# Mutations in a minibinder against a mycobacterial ImmA/IrrE metallo-endopeptidase

The binder covered an exposed β-strand edge, an adjacent hydrophobic groove and a patch of histidines and glutamates on its target, an ImmA/IrrE family metallo-endopeptidase from Mycobacteriaceae. All structures and binding outcomes were computed, and none was measured in the laboratory.

Target sequence: MTLRRGFKSESERIAAEQRQRLDLEADAPINPFALLSSHGITIRTPRDVHAMAVMPADTVEILTVGADYWSAITVRTPAGTVVVHNPQHERPRQHSNLTHELAHVLLGHTPGALQTVGGCVMRDFDEIQEEEAACLGDTLLAPRAALATAARRRLNLMQTAEWLGASTQLTRYRANTTGITRQYRGFASS

Starting binder, 65 residues: MSRFERIAKELKKIIKEHGLEVWISLKRKDLPPEVEELLQSAMIELVINVFKIMKKKEKKKKKKK

Folding the sequences together gives this model.
Amino acid sequence: MTLRRGFKSESERIAAEQRQRLDLEADAPINPFALLSSHGITIRTPRDVHAMAVMPADTVEILTVGADYWSAITVRTPAGTVVVHNPQHERPRQHSNLTHELAHVLLGHTPGALQTVGGCVMRDFDEIQEEEAACLGDTLLAPRAALATAARRRLNLMQTAEWLGASTQLTRYRANTTGITRQYRGFASS
Amino acid sequence: MSRFERIAKELKKIIKEHGLEVWISLKRKDLPPEVEELLQSAMIELVINVFKIMKKKEKKKKKKK
């Protein structure tokens, strides 16, 4: 399944709107922690939860040892939304994890029926929702406008990634798929 | 009743009674079932405790009013 028509353009518009929300220019880097907080979303780590509640210590240990297998958990209630994210990932990946979760919220994605555990619904998003969230989440962190500015400033790939707070892999992918590498010859080529 | 079954039952009750929405971003790999169950148990425990923290804050707000 491909993204619905106009979704990529809509994602760029949303990325500009989210920057405006924080009094940033459309081509500026954005801090995902500040962005989620501006939406009233509380960001926690497993250690934060352990410090605030009577939770078994082995829960934090299990999630720490298993850090390669999870990125974030989002809990939504009428009282608010909490995202528990994986602090052991590298900072650029933490940023992508956070914008990915925010993308689900902004797109109004709701839990689908999931494989149950003891009859409980533990949700996973369907493939369409995950593809949408990946596109919007990547766009929030590395919008075309910011990549164009980096290219005009003659930043290389690594400098651009550092400036955006994104991984070099994501930055290259975004520059290629938005056409920046075609428009600015030599950007992200080496 | 195993620990996993107990906490899964507790989460189901919370979801039913409070309308909780939960989603988990796993990075899927082919895991041995016992490792997968261990991670799922830890994630369920985490969700239950996030909910308890949120309920505590809600009670404090009501007391201050």
């Amino acid at each position: 399944m491909t993204l619905r028509r106009g979704f990529k353009s809509e994602s760029e518009r949303i990325a500009a709107e989210q920057r405006q929300r924080l009094d940033l220019e459309a081509d500026a880097p954005i801090n995902p922690f500040a962005l989620l907080s501006s939406h009233g979303i509380t960001i926690r780590t497993p250690r934060d939860v352990h410090a605030m509640a009577v939770m078994p210590a082995d829960t934090v240990e299990i999630l720490t040892v298993g850090a390669d297998y999870w990125s974030a958990i989002t809990v939504r209630t009428p009282a608010g939304t909490v995202v528990v994210h994986n602090p052991q990932h590298e900072r650029p990946r933490q940023h992508s994890n956070l914008t990915h979760e925010l993308a689900h919220v902004l797109l109004g994605h709701t839990p689908g029926a999931l494989q149950t555990v003891g009859g409980c619904v533990m949700r996973d998003f369907d493939e369409i929702q995950e593809e949408e969230a990946a596109c919007l989440g990547d766009t929030l962190l590395a919008p075309r406008a910011a990549l164009a500015t980096a290219a005009r400033r003659r930043l290389n790939l690594m400098q651009t990634a550092e400036w955006l707070g994104a991984s070099t892999q994501l930055t290259r992918y975004r520059a290629n798929t938005t056409g920046i590498t075609r428009q600015y010859r030599g950007f992200a080529s080496s | 009743m195993s620990r996993f079954e107990r906490i899964a039952k507790e989460l189901k009750k919370i979801i039913k009674e409070h309308g909780l929405e939960v989603w988990i971003s796993l990075k899927r790999k082919d895991l041995p079932p016992e490792v997968e169950e261990l991670l799922q148990s830890a994630m369920i425990e985490l969700v239950i405790n996030v909910f308890k923290i949120m309920k505590k804050k809600e009670k404090k707000k009501k007391k201050k009013k």

In the starting model, binder residues 21–27 paired through their backbone with target residues Y69–R76. The binder's second helix lay in the groove, against target V49, M55, I62, L63, I73 and V75. Each candidate was made from, and compared with, the baseline, meaning the best design up to that point. All mutations were in the binder.

## W23R + S25D

W23R + S25D was predicted to strengthen binding and became the baseline. On the binder strand, W23 had rested against target T74, R76, H104 and P111 and hydrogen-bonded to E101. Arginine kept the backbone pairing, formed salt bridges with target E101 and E130, and hydrogen-bonded to H104. Binder D25 also stayed paired, but replaced serine's hydrogen bond to target E101 with a nearby like charge. Arginine's fit to the acidic patch was the likelier benefit, although neither mutation was tested alone.

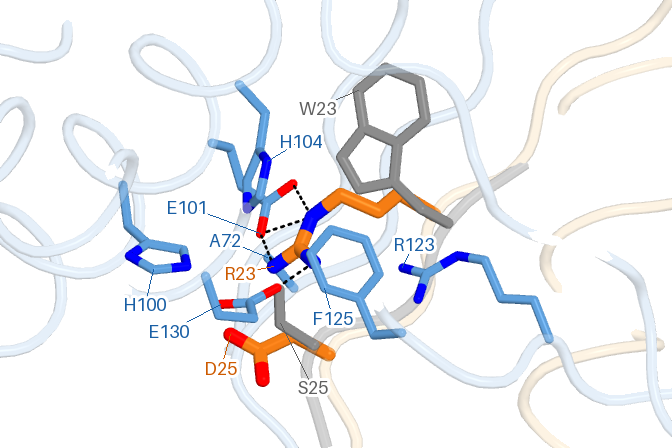
W23R + S25D near target A72, E101, H104 and E130, with old side chains gray, new ones orange and target residues blue. Only one of the repeated predictions is pictured each time, with dashes for its possible hydrogen bonds; the text follows the consensus of the predictions, so the two can differ.

## R23W + M54Q

R23W + M54Q came out behind in the prediction. Restoring tryptophan to the strand gave broad contact with target R76, V105, P111 and F125 but removed both salt bridges, a plausible cause of the decline. On the second helix, glutamine remained against target T77 and V82, as methionine had, and added a hydrogen bond to T77.

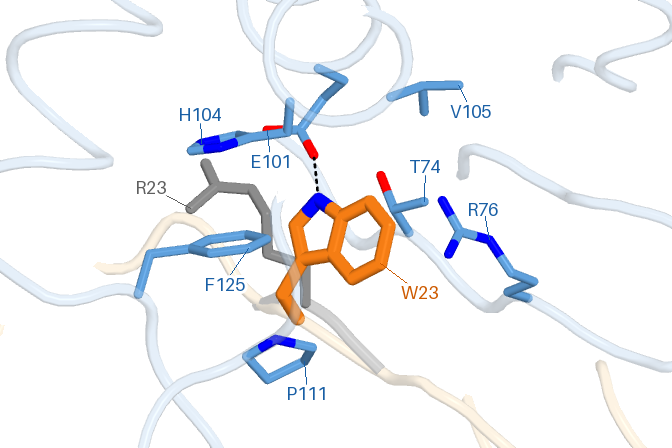
R23W among target T74, R76, E101, P111 and F125.

## E45F + K56L

The candidate carrying E45F + K56L was predicted to bind far worse. Phenylalanine met only target P56, as glutamate had, and leucine lost lysine's marginal contact with target M52. These small changes explained little, although both mutations put hydrophobic groups at second-helix positions that were probably exposed to solvent.

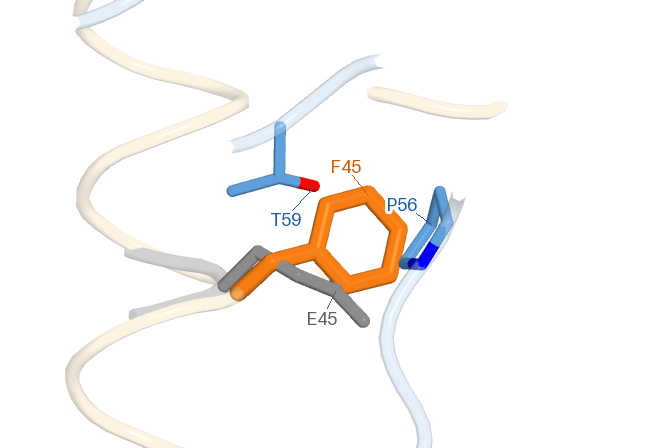
E45F beside target P56 and T59.

## G19A + K56D

G19A + K56D left predicted binding about the same and was not retained. Binder loop position 19 only grazed target R76 with either residue, and aspartate at helical position 56 found no stable partner. The salt bridge from binder R23 to target E101 disappeared without evident cost.

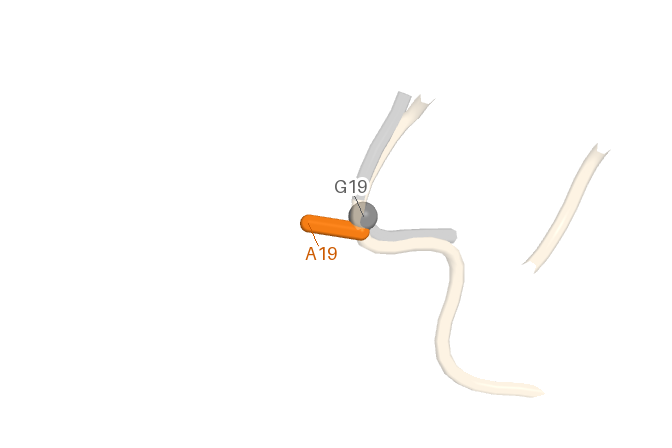
G19A, with no target residue close enough to be drawn.

## R28K + I53Y

R28K + I53Y was predicted to weaken binding greatly. In the loop after the binder strand, R28 had formed a salt bridge with target D124, whereas lysine sat near the like-charged target R123. On the second helix, I53 had fitted against target V49, M52 and A53, but tyrosine reached only M52, perhaps because its ring was too large. Either loss could have contributed.

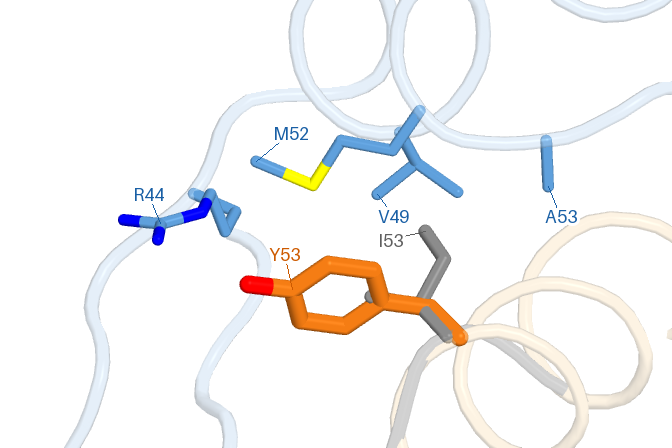
I53Y near target R44, V49, M52 and A53.

## F4R + R23W + N49E

With F4R + R23W + N49E, the binder was predicted to bind worse. Arginine on the first helix gave up most of the packing of F4 against target G118, G119 and C120, and tryptophan again removed the salt bridges of position 23. Binder E49 kept asparagine's contacts with target A53 and M55, making the other two mutations the more apparent liabilities.

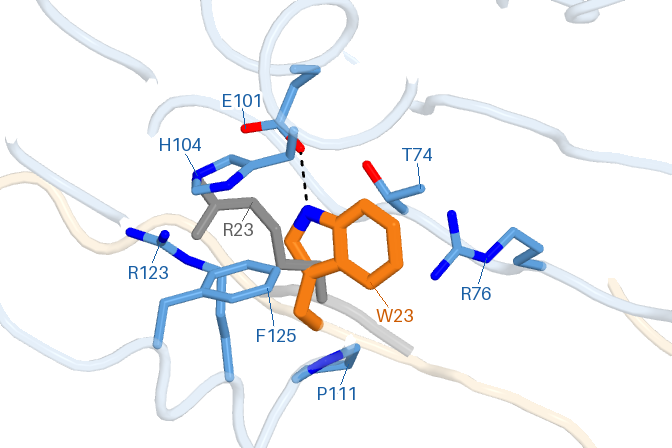
R23W near target T74, E101, H104 and F125.

## L39V + Q40M

L39V + Q40M came out about level in the prediction, so the baseline stood. On the second helix, the shorter valine kept leucine's contact with target Y69 but no longer reached I62. Methionine settled against target V121, where glutamine had only brushed C120. The changes may have offset each other, or both may have mattered little.

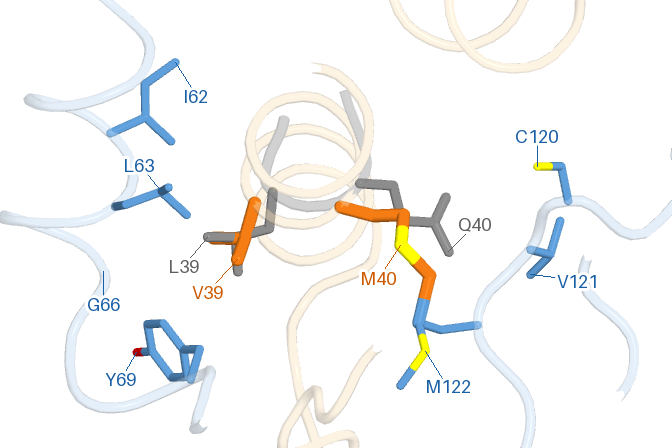
L39V + Q40M with target I62, Y69, C120 and V121.

## R23K + L26I

R23K + L26I fell far behind in the prediction. Lysine preserved the salt bridges with target E101 and E130 but lacked arginine's hydrogen bond to H104. Further along the strand, isoleucine largely lost leucine's contact with target Y69. A positive charge at position 23 thus did not protect this candidate; arginine's guanidinium group, leucine's shape or both may have been important.

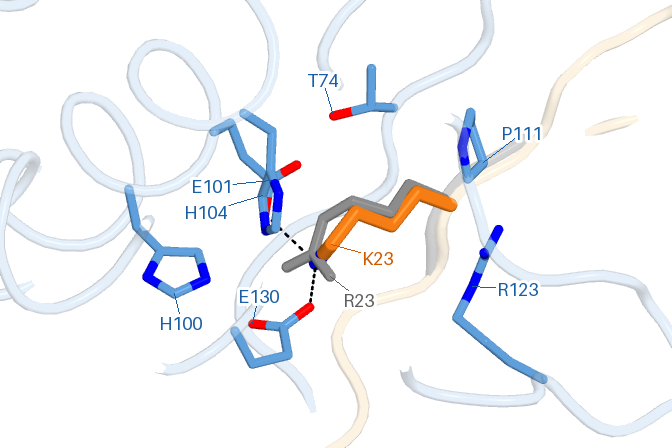
R23K among target E101, H104, P111 and E130.

## F4N + I53A

F4N + I53A was predicted to weaken binding. Asparagine on the first helix contacted target C120 but not G118 or G119, which phenylalanine had also covered. Alanine on the second helix kept target M52 while losing V49 and A53. Both mutations shrank a hydrophobic side chain, so reduced burial was a reasonable explanation.

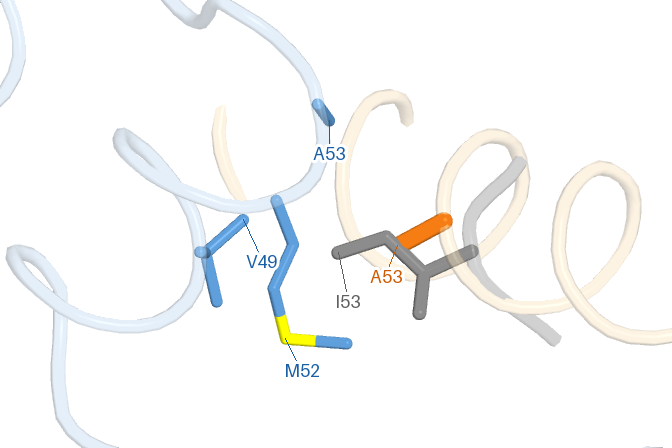
I53A facing target V49, M52 and A53.

## L20E + L39H + L46F

The triple mutant L20E + L39H + L46F was predicted to bind much worse. Glutamate in the loop lost leucine's contact with target V75, and histidine brought a polar ring against target L63, Y69 and W70. In the groove, phenylalanine exchanged target I73 and V84 for T59, V60 and L63. Binder I24 and V47 also left target I73, suggesting a disturbed fit that could not be assigned to one mutation.

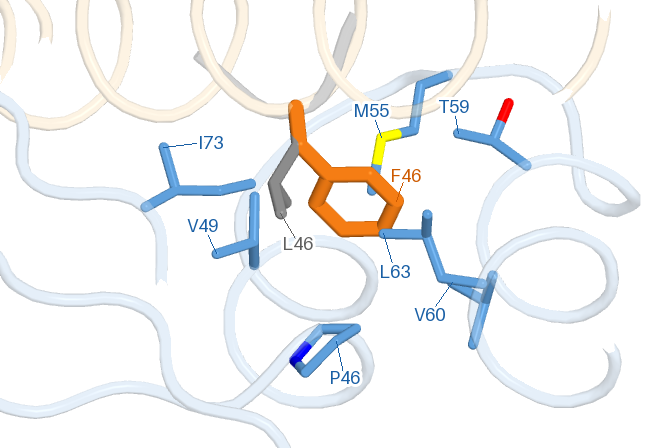
L46F surrounded by target P46, V49, M55, L63 and I73.

## K12E + M43D + I44L

K12E + M43D + I44L was predicted to weaken binding sharply. Binder M43 had lain against target W70 and I73; aspartate kept only I73 and placed a charge in nonpolar surroundings, probably at a high desolvation cost. The neighbouring L44 lost isoleucine's contact with target C120, while position 12 on the first helix remained peripheral.

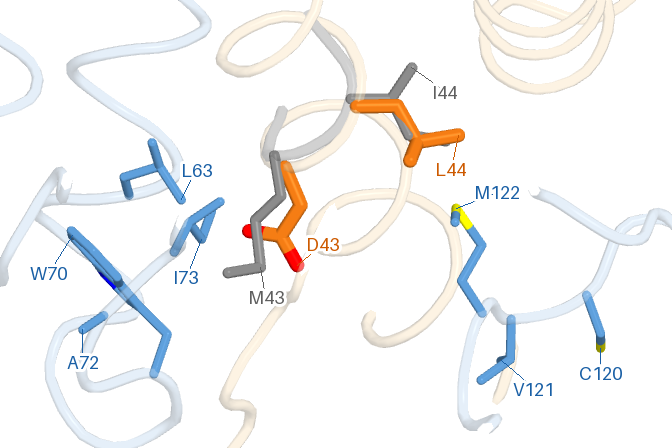
M43D + I44L near target W70, I73, C120 and M122.

## Q40H + N49H

Predicted binding was essentially unchanged by Q40H + N49H, which was not carried forward. On the second helix, H40 gained contact with target V117, and H49 met target A53 and M55 just as asparagine had. Binder R23 exchanged its bonds to target E101 and H104 for a hydrogen bond to Q129, suggesting some flexibility in its partners.

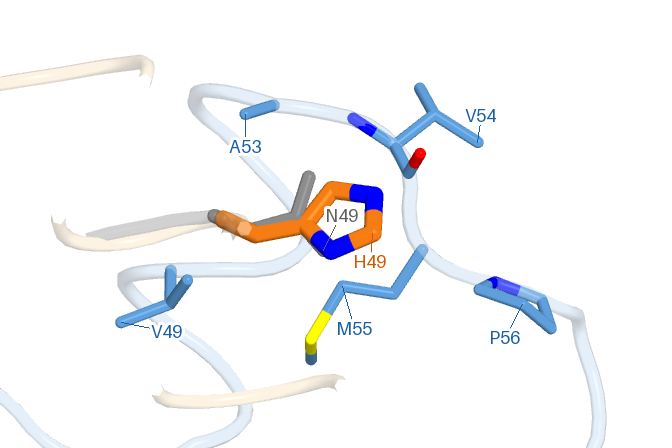
N49H alongside target A53, V54 and M55.

## K27R + M43I

K27R + M43I came out behind the baseline in the prediction. Arginine in the loop kept the backbone bond to target Y69 and added contacts with D68, W70 and R93, but brought its charge close to that of R93. Isoleucine on the second helix lost methionine's contact with target W70. Repulsion or poorer groove filling may have outweighed the added contacts.

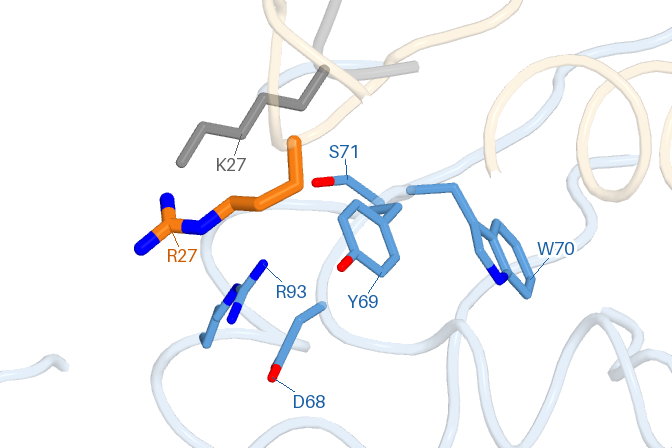
K27R beside target D68, Y69, W70 and R93.

## R23E + Q40V + E45I

R23E + Q40V + E45I was predicted to bind far worse. Reversing the charge on the strand gained a salt bridge with target R76, but removed those with E101 and E130 and left a carboxylate near E101. This mismatch probably dominated, since both helical mutations increased packing, V40 against target C120 and I45 against target M55 and T59.

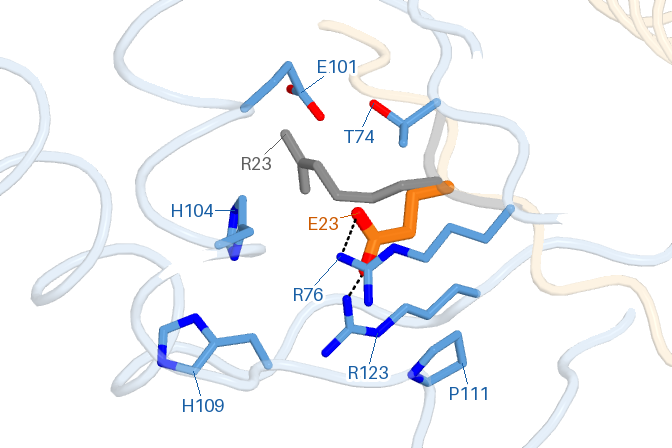
R23E near target R76, E101 and H104.

## L20Y + M43G + N49W

The prediction placed L20Y + M43G + N49W far behind. Glycine removed the side chain that had contacted target W70 and I73, and may also have destabilized the second helix. Tyrosine in the loop traded target V75 for P78, while tryptophan left target A53 to lie across V54, M55 and P56. The individual effects were not separable.

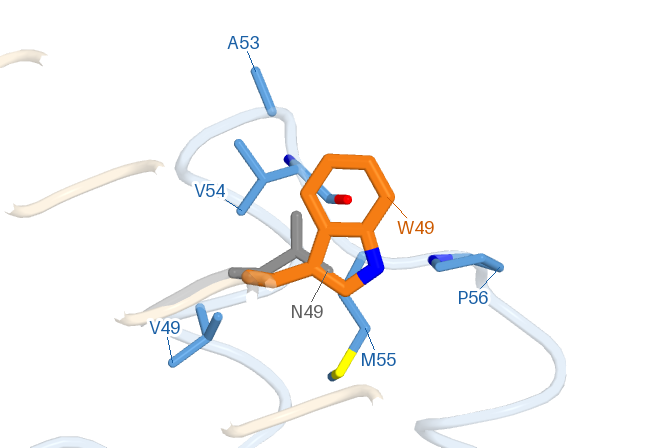
N49W with target A53, V54, M55 and P56.

## A8I + R23H

A8I + R23H was predicted to bind worse. On the first helix, isoleucine reached target T116, whereas alanine had made only glancing contacts. Histidine hydrogen-bonded to target E101 and E130 in place of arginine's salt bridges. Being shorter and mostly neutral, it was probably a poorer partner for these acids.

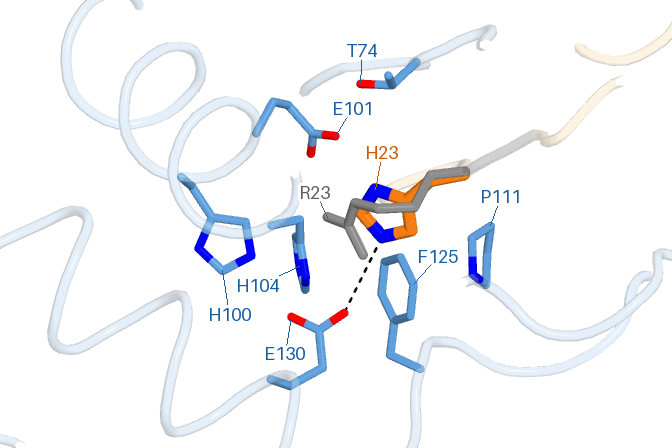
R23H among target E101, H104, F125 and E130.

## F4L + R23Y

F4L + R23Y was predicted to weaken binding. Leucine only skimmed target G119, in the turn that phenylalanine had covered. Tyrosine lay against target T74, E101, H104, P111 and F125 and hydrogen-bonded to E130, but formed no salt bridge. As with tryptophan, aromatic packing seemed not to replace arginine's interactions, although the loss at position 4 confounded the comparison.

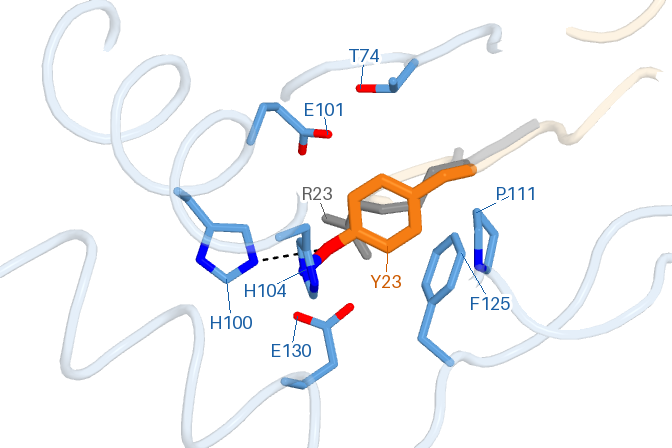
R23Y with target E101, H104, P111, F125 and E130.

## L20I + N49T + M54Q

L20I + N49T + M54Q came out ahead in the prediction and became the baseline. Isoleucine in the loop kept target T77 but lost V75. On the second helix, threonine contacted target V49 and M55 instead of A53 and M55, its methyl group plausibly suiting the groove's rim. Glutamine hydrogen-bonded to target T77 and the G80 backbone, where methionine had only packed, and binder E58 gained contact with target P78. The new bonds may have helped, but M54Q had also appeared in a losing candidate with R23W and was never isolated.

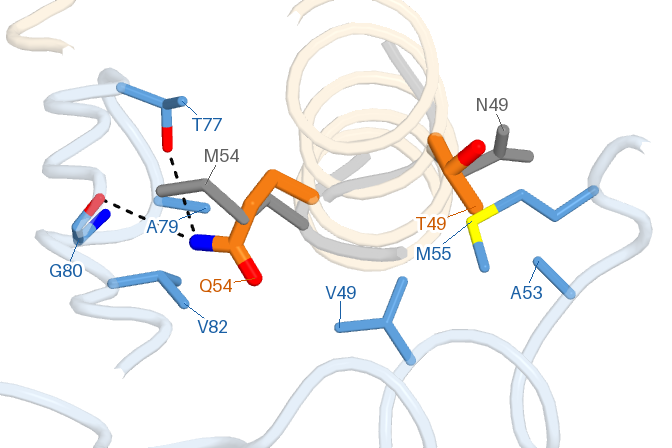
M54Q and N49T near target V49, M55, T77, G80 and V82.

## W23R + S25D + L20I + N49T + M54Q

The best design overall carried these five mutations. It was predicted to bind far better than the starting binder, and its interface was modelled with confidence.

Final binder sequence: MSRFERIAKELKKIIKEHGIEVRIDLKRKDLPPEVEELLQSAMIELVITVFKIQKKKEKKKKKKK

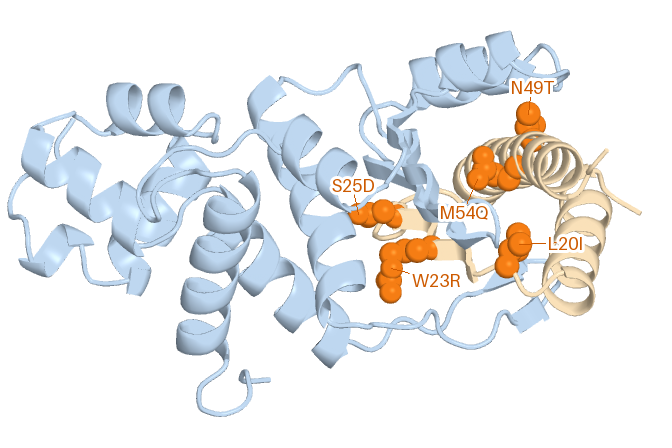
The whole final complex, with the target pale blue, the binder pale orange and side chains that differ from the start as orange spheres.

The predictions favored a binder strand paired with the target's strand edge, with arginine at position 23 facing target E101, H104 and E130. In the final model, this arginine kept its H104 hydrogen bond and E130 salt bridge. Every candidate replacing it with tryptophan, tyrosine, histidine, lysine or glutamate fell behind, though each carried other mutations.

In the groove, the predictions favored fitted nonpolar side chains on the second helix: M43, L46 and I53, alongside the unvaried A42, V47 and V50. The preferred design combined these with binder T49 at the rim and Q54 hydrogen-bonded to the target T77–G80 segment, and kept binder F4 against target C120 and binder L26 against target Y69. Binder positions 19, 40 and 49 tolerated some variation. Disfavored candidates put an acid, glycine or shorter branched residue at 43, enlarged 46, enlarged or truncated 53, replaced the ring at 4, or made 45 hydrophobic.